How does a binder grip a surface where greasy side chains sit right beside acidic ones? It must cover the first kind without stranding the charges of the second away from water. That is the problem a nanobody faces on our target, a YlxR domain-containing protein from Chloroflexota.

Here is the target: MTSRKARRRRHVPQRTCVGCKEVLPKRSLIRIVRGSDGVQVDLTGKEPGRGAYLHDKRSCWQLALRGALARALRTELTAEASEALTAFMDELTDE

And here is the starting nanobody: EVQLVESGGGVVQPGGSLRLSCAASGFTISEYFMHWVRQAPGKGPEWVSSILRNGVHTLYADSVKGRFTISRDNSKNTLYLQMNSLRPEDTALYYCARTSGSRDGLYIGLLRMDYSSQGTLVTVSS

Folding the sequences together gives this model.
């Protein structure tokens, strides 16, 4: 560790998956946002609002939908939001 | 050969409506996560809307919610975007795209599209 030129914050944004709690590059995670119209998947990664991040694995989404996602977003999930997020989880594969 | 061919663009006044179509060939549209993307002059691509494989759940960028509706007709293998209450800032080249599958990049900040159409121009001006 002899150089301070390569600072971590400069090029490698990382986030915690709220399902499994692993820290990963933000690019490898799906963002869920609490926006003006409620909670939804943010496919741009740039929608305004409080965000939470999840692996593209059904198991992580199952854990998150049990409560961790709502806690991370500081809001309860409506029945409609929960149903939509579950449908998105069905687009994911289990490995 | 996979192809996506869009149509329905044109010039419309503010507050007007247009319906875009995207006909798919070489694959079954209901087996893929499908998207509309737009690109305004001098800007990068902007995701607009998506429809899940189940055909029921849809996603919209905040800028178009309440005004745009994505849908599809499986019997015609065609994706649609109904655009209402159009504004000058909706002026862009609109194209449709599919995602190659959830493993191939659905979760990476922007959609990982393996095929897209050439685009149809929508101009909203008085």
């Amino acid at each position: 560790m002899t150089s301070r030129k390569a600072r971590r914050r400069r090029h490698v944004p990382q986030r915690t998956c709220v399902g499994c709690k692993e820290v990963l590059p933000k690019r490898s995670l799906i963002r869920i946002v609490r926006g003006s119209d409620g909670v939804q998947v943010d496919l741009t990664g740039k929608e305004p609002g409080r965000g939470a991040y999840l692996h593209d694995k059904r198991s992580c989404w199952q854990l998150a939908l049990r409560g961790a996602l709502a806690r991370a977003l500081r809001t309860e999930l409506t029945a409609e939001a929960s149903e939509a997020l579950t449908a998105f989880m069905d687009e994911l594969t289990d490995e | 050969e996979v192809q996506l061919v869009e149509s329905g663009g044109g010039v419309v006044q503010p507050g007007g409506s247009l319906r875009l179509s995207c006909a798919a060939s070489g694959f079954t549209i209901s087996e893929y996560f499908m998207h509309w993307v737009r690109q305004a002059p001098g800007k990068g691509p902007e995701w607009v809307s998506s429809i899940l494989r189940n055909g029921v759940h849809t996603l919209y960028a905040d800028s178009v919610k309440g005004r745009f509706t994505i849908s599809r007709d499986n019997s015609k293998n065609t994706l649609y975007l109904q655009m209402n209450s159009l504004r000058p800032e909706d002026t862009a080249l609109y194209y449709c795209a599919r995602t190659s599958g959830s493993r191939d990049g659905l979760y990476i900040g922007l959609l990982r599209m393996d095929y897209s159409s050439q685009g149809t121009l929508v101009t909203v001006s008085s």

Every structure and outcome we discuss is computed, not measured. Residues are numbered sequentially along each chain, without an antibody scheme. Each round modifies the best design so far, the parent sequence, and is judged against it.

## Round 1: position 33

Swap in p.Phe33Met and the nanobody ends up a far stronger predicted binder. Phenylalanine rests against the target's Phe88; methionine keeps that contact and also reaches target Glu91. Elsewhere, binder His57 picks up target Glu83. A flexible, unbranched chain probably fits here better than a rigid ring. We carry Met33 forward.

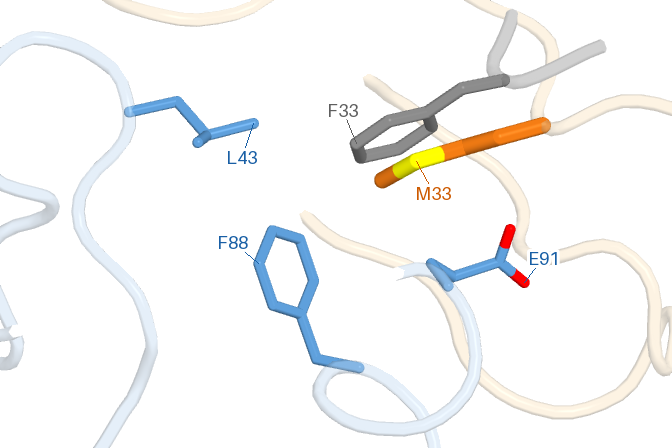
Here is p.Phe33Met, with the old side chain gray, the new one orange, and target Leu43, Phe88 and Glu91 blue. In every panel, a dashed line is a polar contact in that particular model; the description keeps to bonds found in a majority of the models.

## Round 2: position 52

The predicted outcome of p.Leu52Ala is a large loss of binding. Leucine lies across Ala87, Phe88 and Glu91 on a target helix, whereas alanine only grazes Glu91. New contacts elsewhere, including salt bridges, apparently cannot replace that hydrophobic bulk. Leucine stays.

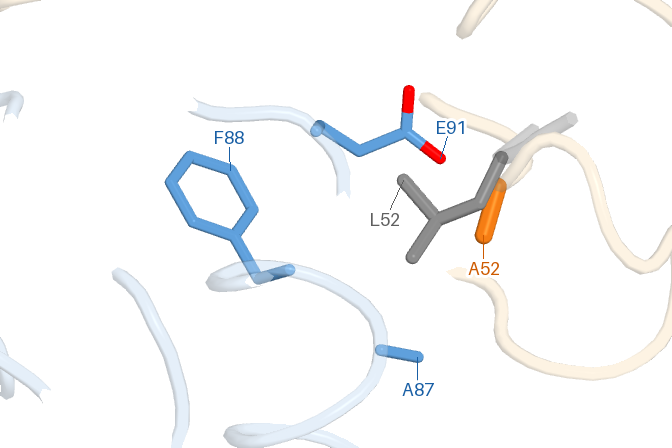
We see p.Leu52Ala beside target Ala87, Phe88 and Glu91.

## Round 3: position 109

Per the model, binding after p.Gly109Met moves neither up nor down. Glycine just brushes the target's Leu43, and methionine finds no lasting partner. Binder Leu111 also slips off that same leucine, at no evident cost. We keep the parent sequence.

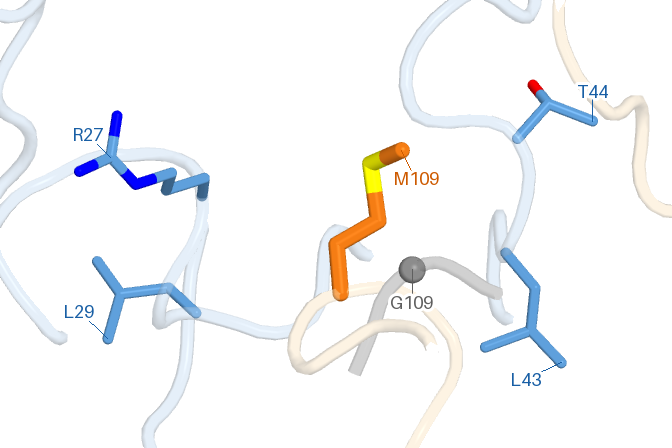
This is p.Gly109Met with target Arg27, Leu29, Leu43 and Thr44.

## Round 4: position 53

Swap in p.Arg53Tyr and we get a far weaker predicted binder. Arginine lies against target Glu91, forms a salt bridge with it and hydrogen-bonds to it through the binder's backbone. It also bonds to the backbone of target Asp90. The tyrosine variant cannot be placed reliably, so we can only suspect that losing a positive charge beside these acids hurts. Arginine stays.

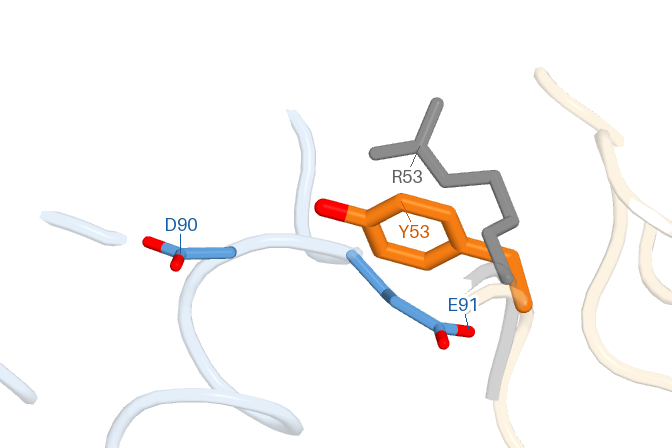
Target Asp90 and Glu91 are drawn with p.Arg53Tyr.

## Round 5: positions 106 and 113

The computed outcome of p.Leu106Arg with p.Met113Ile is a gain in binding. Neither position touches the target steadily, before or after. Elsewhere, binder Tyr107 gains target Arg27, while binder Leu110 gains target Arg31 and a backbone hydrogen bond with target Leu43. Binder Leu59 and Leu111 leave that leucine, and binder Asp62 no longer sits near the like charge of target Asp37. The effect looks indirect, and we cannot credit either swap alone. Both join the parent sequence.

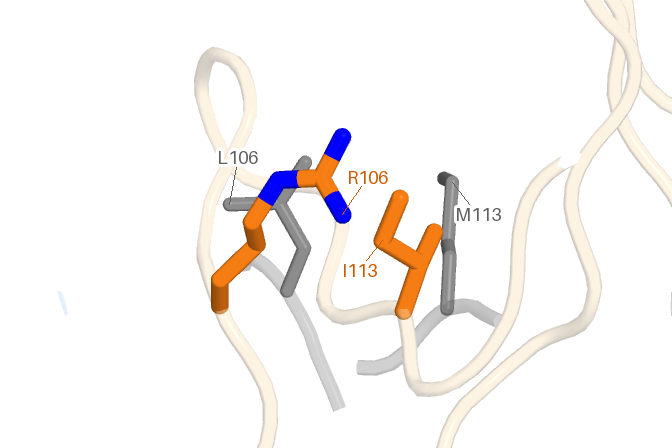
Here are p.Leu106Arg and p.Met113Ile, with no target residue near enough to draw.

## Round 6: position 53

Modelled binding after p.Arg53Asn moves sharply downward. Asparagine retains the packing and backbone hydrogen bond with target Glu91, but loses the salt bridge and the bond to target Asp90. Binder Leu110 also leaves target Ile30. A short, neutral side chain seems a poor match for this acidic spot, so we keep arginine.

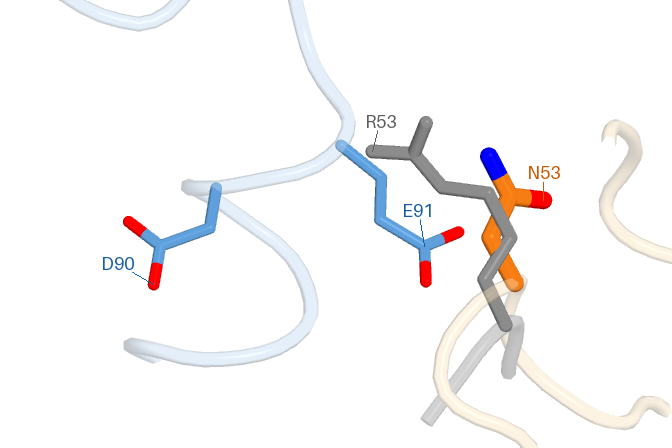
We see p.Arg53Asn with target Asp90 and Glu91.

## Round 7: positions 103 and 110

Swap in p.Arg103Ile and p.Leu110Pro, and the nanobody is predicted to bind much like the parent sequence. Isoleucine gives up a salt bridge to target Asp56. Proline, lacking an amide hydrogen, loses the backbone bond with target Leu43; it still touches the target's Ile30 and Leu43, but not its Arg31 or Gly45. Those contacts may be dispensable, or offset as binder Leu111 returns to target Leu43. Neither swap is kept.

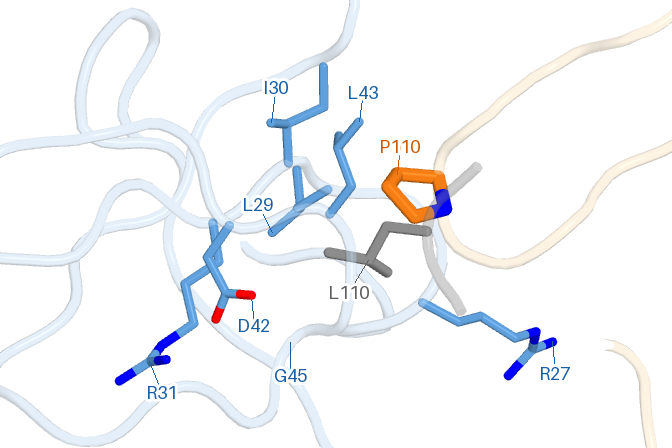
This view shows p.Leu110Pro among target residues including Ile30, Arg31, Leu43 and Gly45.

## Round 8: position 52

The expected outcome of p.Leu52Glu is a large loss of binding. Glutamate still touches target Phe88 and Glu91, but loses target Ala87 and brings its negative charge close to that of Glu91. Repulsion and the cost of burying a charge are plausible causes. We keep leucine.

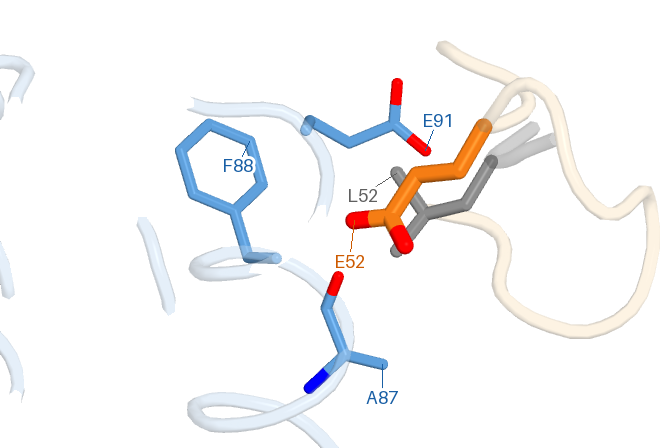
Target Ala87, Phe88 and Glu91 accompany p.Leu52Glu.

## Round 9: positions 54 and 110

Per the model, binding after p.Asn54Phe and p.Leu110Trp falls steeply. Asparagine hardly reaches target Ala87, while phenylalanine leans on target Asp90. Tryptophan trades the target's Ile30 and Arg31 for its stretch from Lys26 to Leu29. Touching more of the target, then, need not help. Large rings may suit these mostly polar neighbours badly, but the contacts do not single out either swap. Both are dropped.

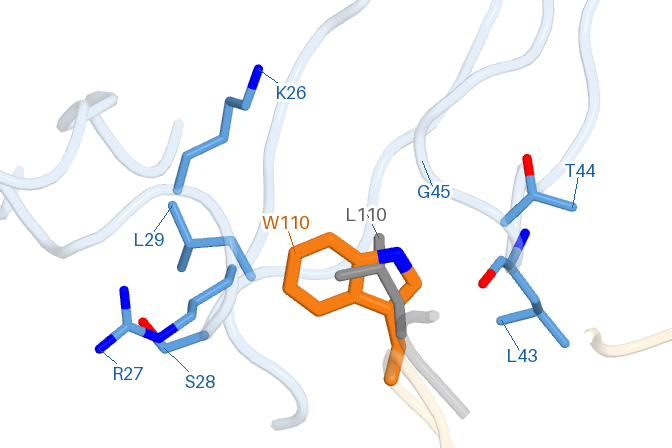
Here is p.Leu110Trp with target Lys26 through Leu29 and Leu43 through Gly45.

## Round 10: positions 52 and 111

Swap in p.Leu52Ile and p.Leu111Val, and the prediction is a far weaker binder. Isoleucine keeps target Glu91 but loses target Ala87 and Phe88. Valine settles against target Leu43, which leucine only skimmed. Both swaps look conservative, yet both move a branch next to the backbone, which can alter packing. Their effects cannot be separated here, and the parent sequence stands.

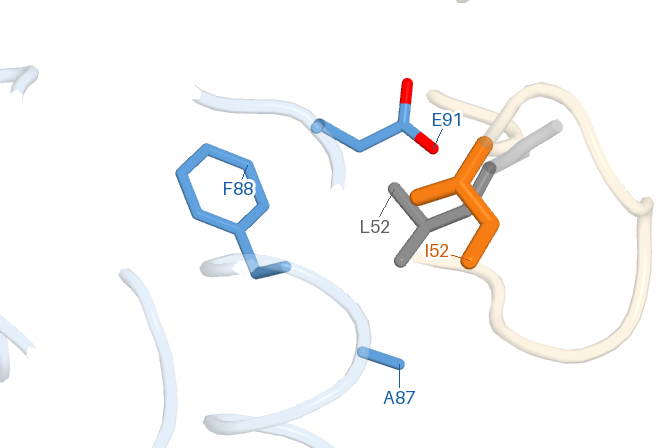
We see p.Leu52Ile beside target Ala87, Phe88 and Glu91.

## Round 11: position 110

The predicted outcome of p.Leu110Gly is a gain in binding. Leucine contacts the target's Ile30, Arg31, Leu43 and Gly45, with a backbone bond to Leu43; glycine makes only glancing contacts. Meanwhile, binder His57 gains a hydrogen bond to target Glu83, binder Arg103 meets target Glu95, and binder Tyr107 meets target Ser28. Perhaps a smaller, more flexible residue lets the rest of the interface settle. Gly110 enters the parent sequence.

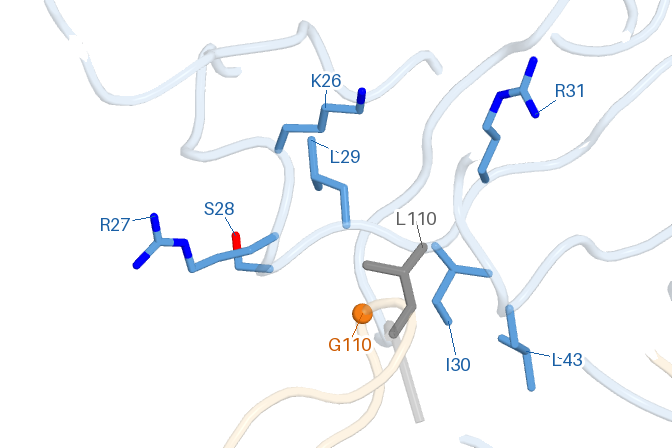
This is p.Leu110Gly with target Lys26 through Arg31 and Leu43.

## Round 12: positions 50 and 110

Computed binding after p.Ser50Lys and p.Gly110Ile moves far downward. In the parent sequence, serine lightly touches target Leu43, and glycine skims target Arg27 through Ile30 and Asp56. The variant has no trustworthy placement, so crowding by two larger side chains is only a guess. We keep neither.

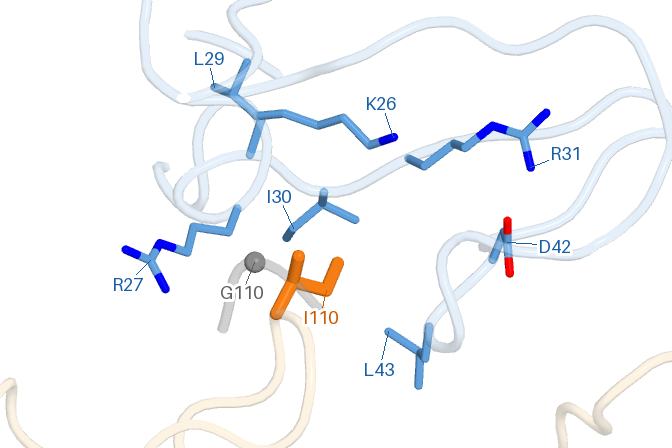
Here p.Gly110Ile appears with target residues including Arg27, Ile30, Arg31 and Leu43.

## Round 13: positions 52 and 103

Swap in p.Leu52Ile and p.Arg103Lys, and predicted binding ends up about level with the parent sequence. Isoleucine again loses target Ala87 and Phe88. Lysine keeps target Glu95 but drops the salt bridge to target Asp56, which gains a hydrogen bond from the backbone of binder Arg112. So Ile52 can be tolerated, and the loss in round 10 may reflect Val111 or the different parent sequence. Neither swap goes forward.

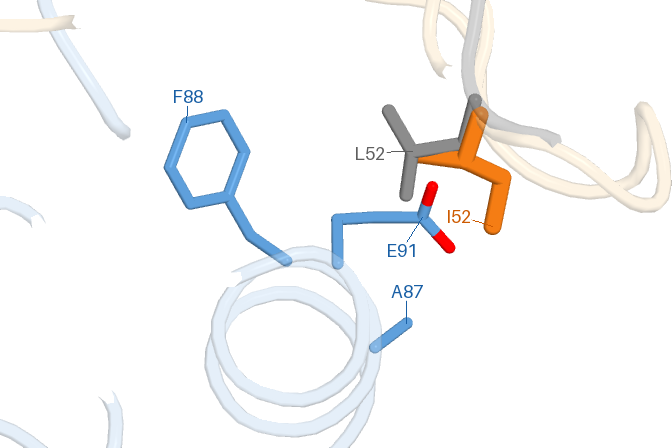
Target Ala87, Phe88 and Glu91 are shown around p.Leu52Ile.

## Round 14: position 53

The modelled outcome of p.Arg53Lys is no real change in binding. Like asparagine, lysine keeps the packing and backbone bond with target Glu91, without the salt bridge or the bond to target Asp90. These contacts cannot explain why it fares so much better than asparagine. A long, positive side chain near the acids may matter more than any particular bond. Arginine remains.

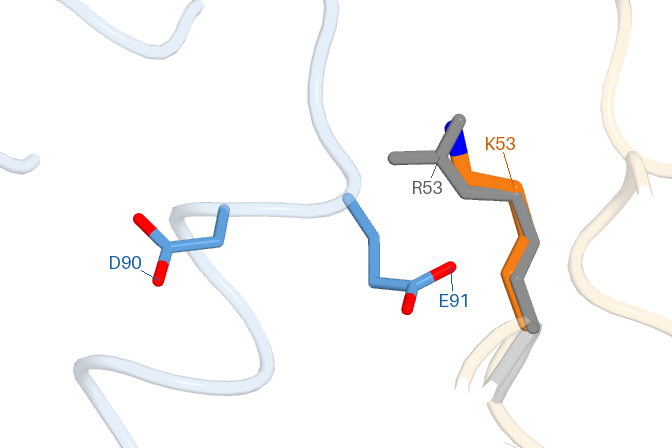
We see p.Arg53Lys beside target Asp90 and Glu91.

## Round 15: position 112

Per the model, binding after p.Arg112Lys holds roughly steady. Arginine forms a salt bridge with target Asp56, which lysine scarcely reaches, and binder Arg103 loses target Glu95. This bridge seems to add little, at least while the charge is preserved. The parent sequence is unchanged.

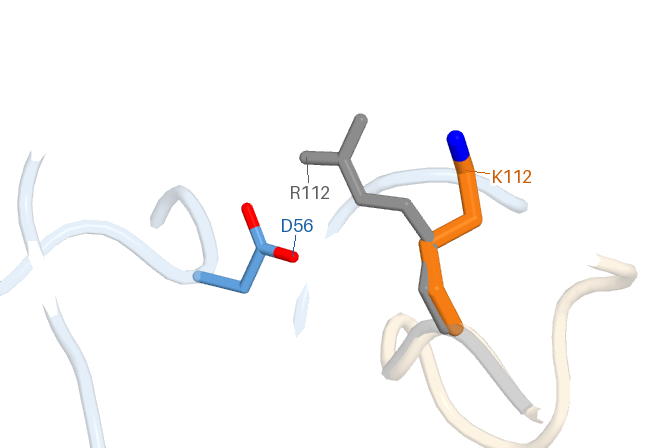
This is p.Arg112Lys with target Asp56.

## Round 16: positions 52 and 110

Swap in p.Leu52Ser and p.Gly110Gln, and we have a far weaker predicted binder. Serine holds only target Glu91, losing target Ala87 and Phe88. Glutamine touches target Leu43 and Gly45 and restores the backbone bond with Leu43, while binder His57 loses its bond to target Glu83. The earlier alanine result makes serine a suspect, but glutamine may contribute. Both are dropped.

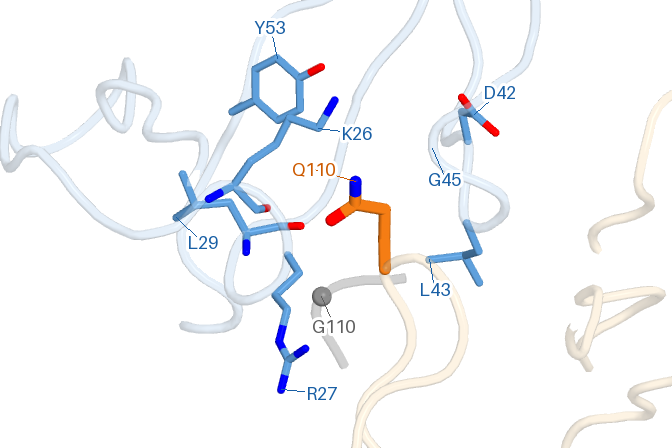
Here is p.Gly110Gln among target residues including Arg27, Leu43 and Gly45.

## Round 17: position 33

The computed outcome of p.Met33Trp is a large loss of binding. Tryptophan keeps methionine's contacts with target Phe88 and Glu91, adds target Leu92, and hydrogen-bonds to Glu91. But binder Leu52 loses target Ala87, and binder Arg53 and His57 lose their bonds to target Asp90 and Glu83, respectively. The bulky ring probably disturbs how its neighbours meet the helix. Methionine stays.

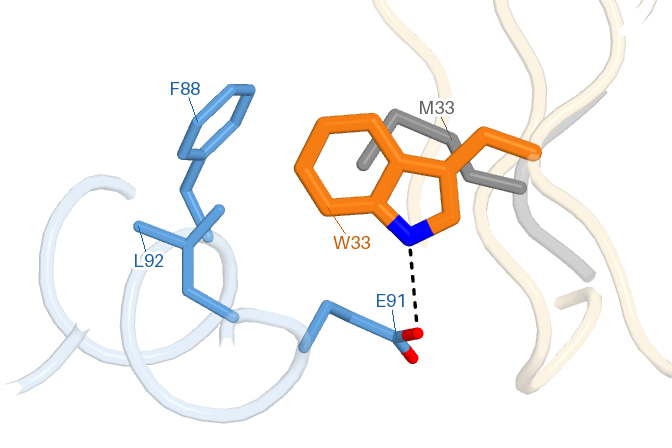
Target Phe88, Glu91 and Leu92 are drawn with p.Met33Trp.

## Round 18: positions 52 and 107

Predicted binding after p.Leu52Phe and p.Tyr107Arg moves neither up nor down. Phenylalanine covers target Ala87, Phe88 and Glu91, as leucine does. Arginine loses target Arg27 but keeps target Ser28, bonds to its backbone, and forms a salt bridge with target Asp56. The pair is tolerated, though opposing effects could cancel. We retain the parent sequence.

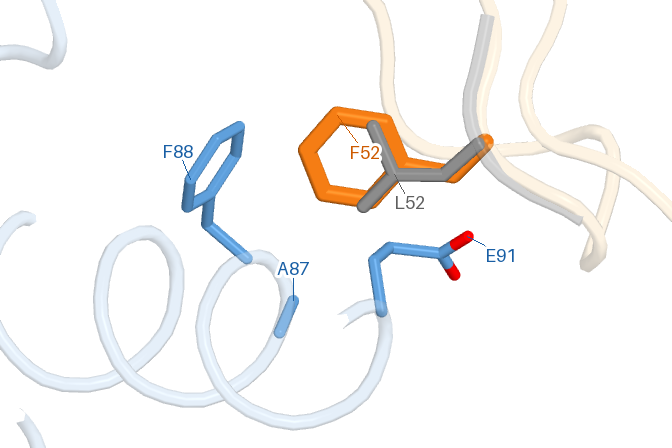
We see p.Leu52Phe with target Ala87, Phe88 and Glu91.

## What this target wants

The best design in the series carries p.Phe33Met, p.Leu106Arg, p.Leu110Gly and p.Met113Ile. It has a confidently modelled interface and is predicted to bind far better than the start.

Its sequence is: EVQLVESGGGVVQPGGSLRLSCAASGFTISEYMMHWVRQAPGKGPEWVSSILRNGVHTLYADSVKGRFTISRDNSKNTLYLQMNSLRPEDTALYYCARTSGSRDGRYIGGLRIDYSSQGTLVTVSS

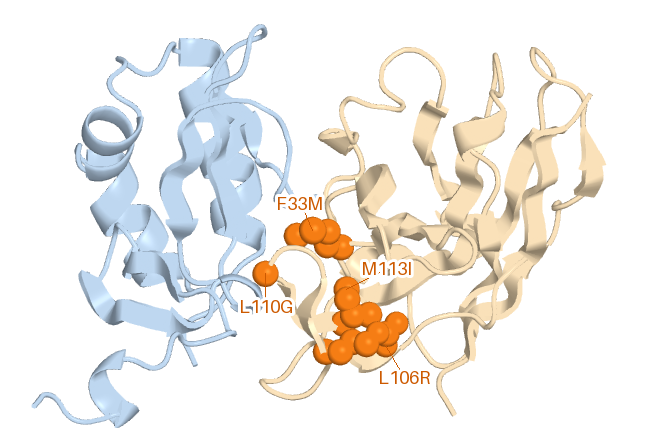
The whole complex shows the target in pale blue, the binder in pale orange, and side chains that differ from the start as orange spheres.

The predictions put most weight on three binder positions facing the target helix around Phe88 and Glu91. At 33 they favor flexible methionine over phenylalanine or tryptophan. At 52 they favor a substantial hydrophobic side chain: leucine, with isoleucine or phenylalanine tolerated in certain pairings. At 53 they favor length and positive charge, either arginine or lysine.

In the binder's long loop, they favor glycine over leucine at 110, and Arg106 with Ile113 as a pair. The salt bridges from binder positions 103 and 112 look individually negotiable. Binder Trp47, Leu59 and Leu111 together cover target Val41, Leu43 and Phe88, though none is tested alone.

What the predictions disfavor is a small or acidic residue at 52, a neutral one at 53, and an aromatic ring at 33. Overall, they favor a snug hydrophobic fit with positive charge beside the acids, over bulk that merely adds contacts.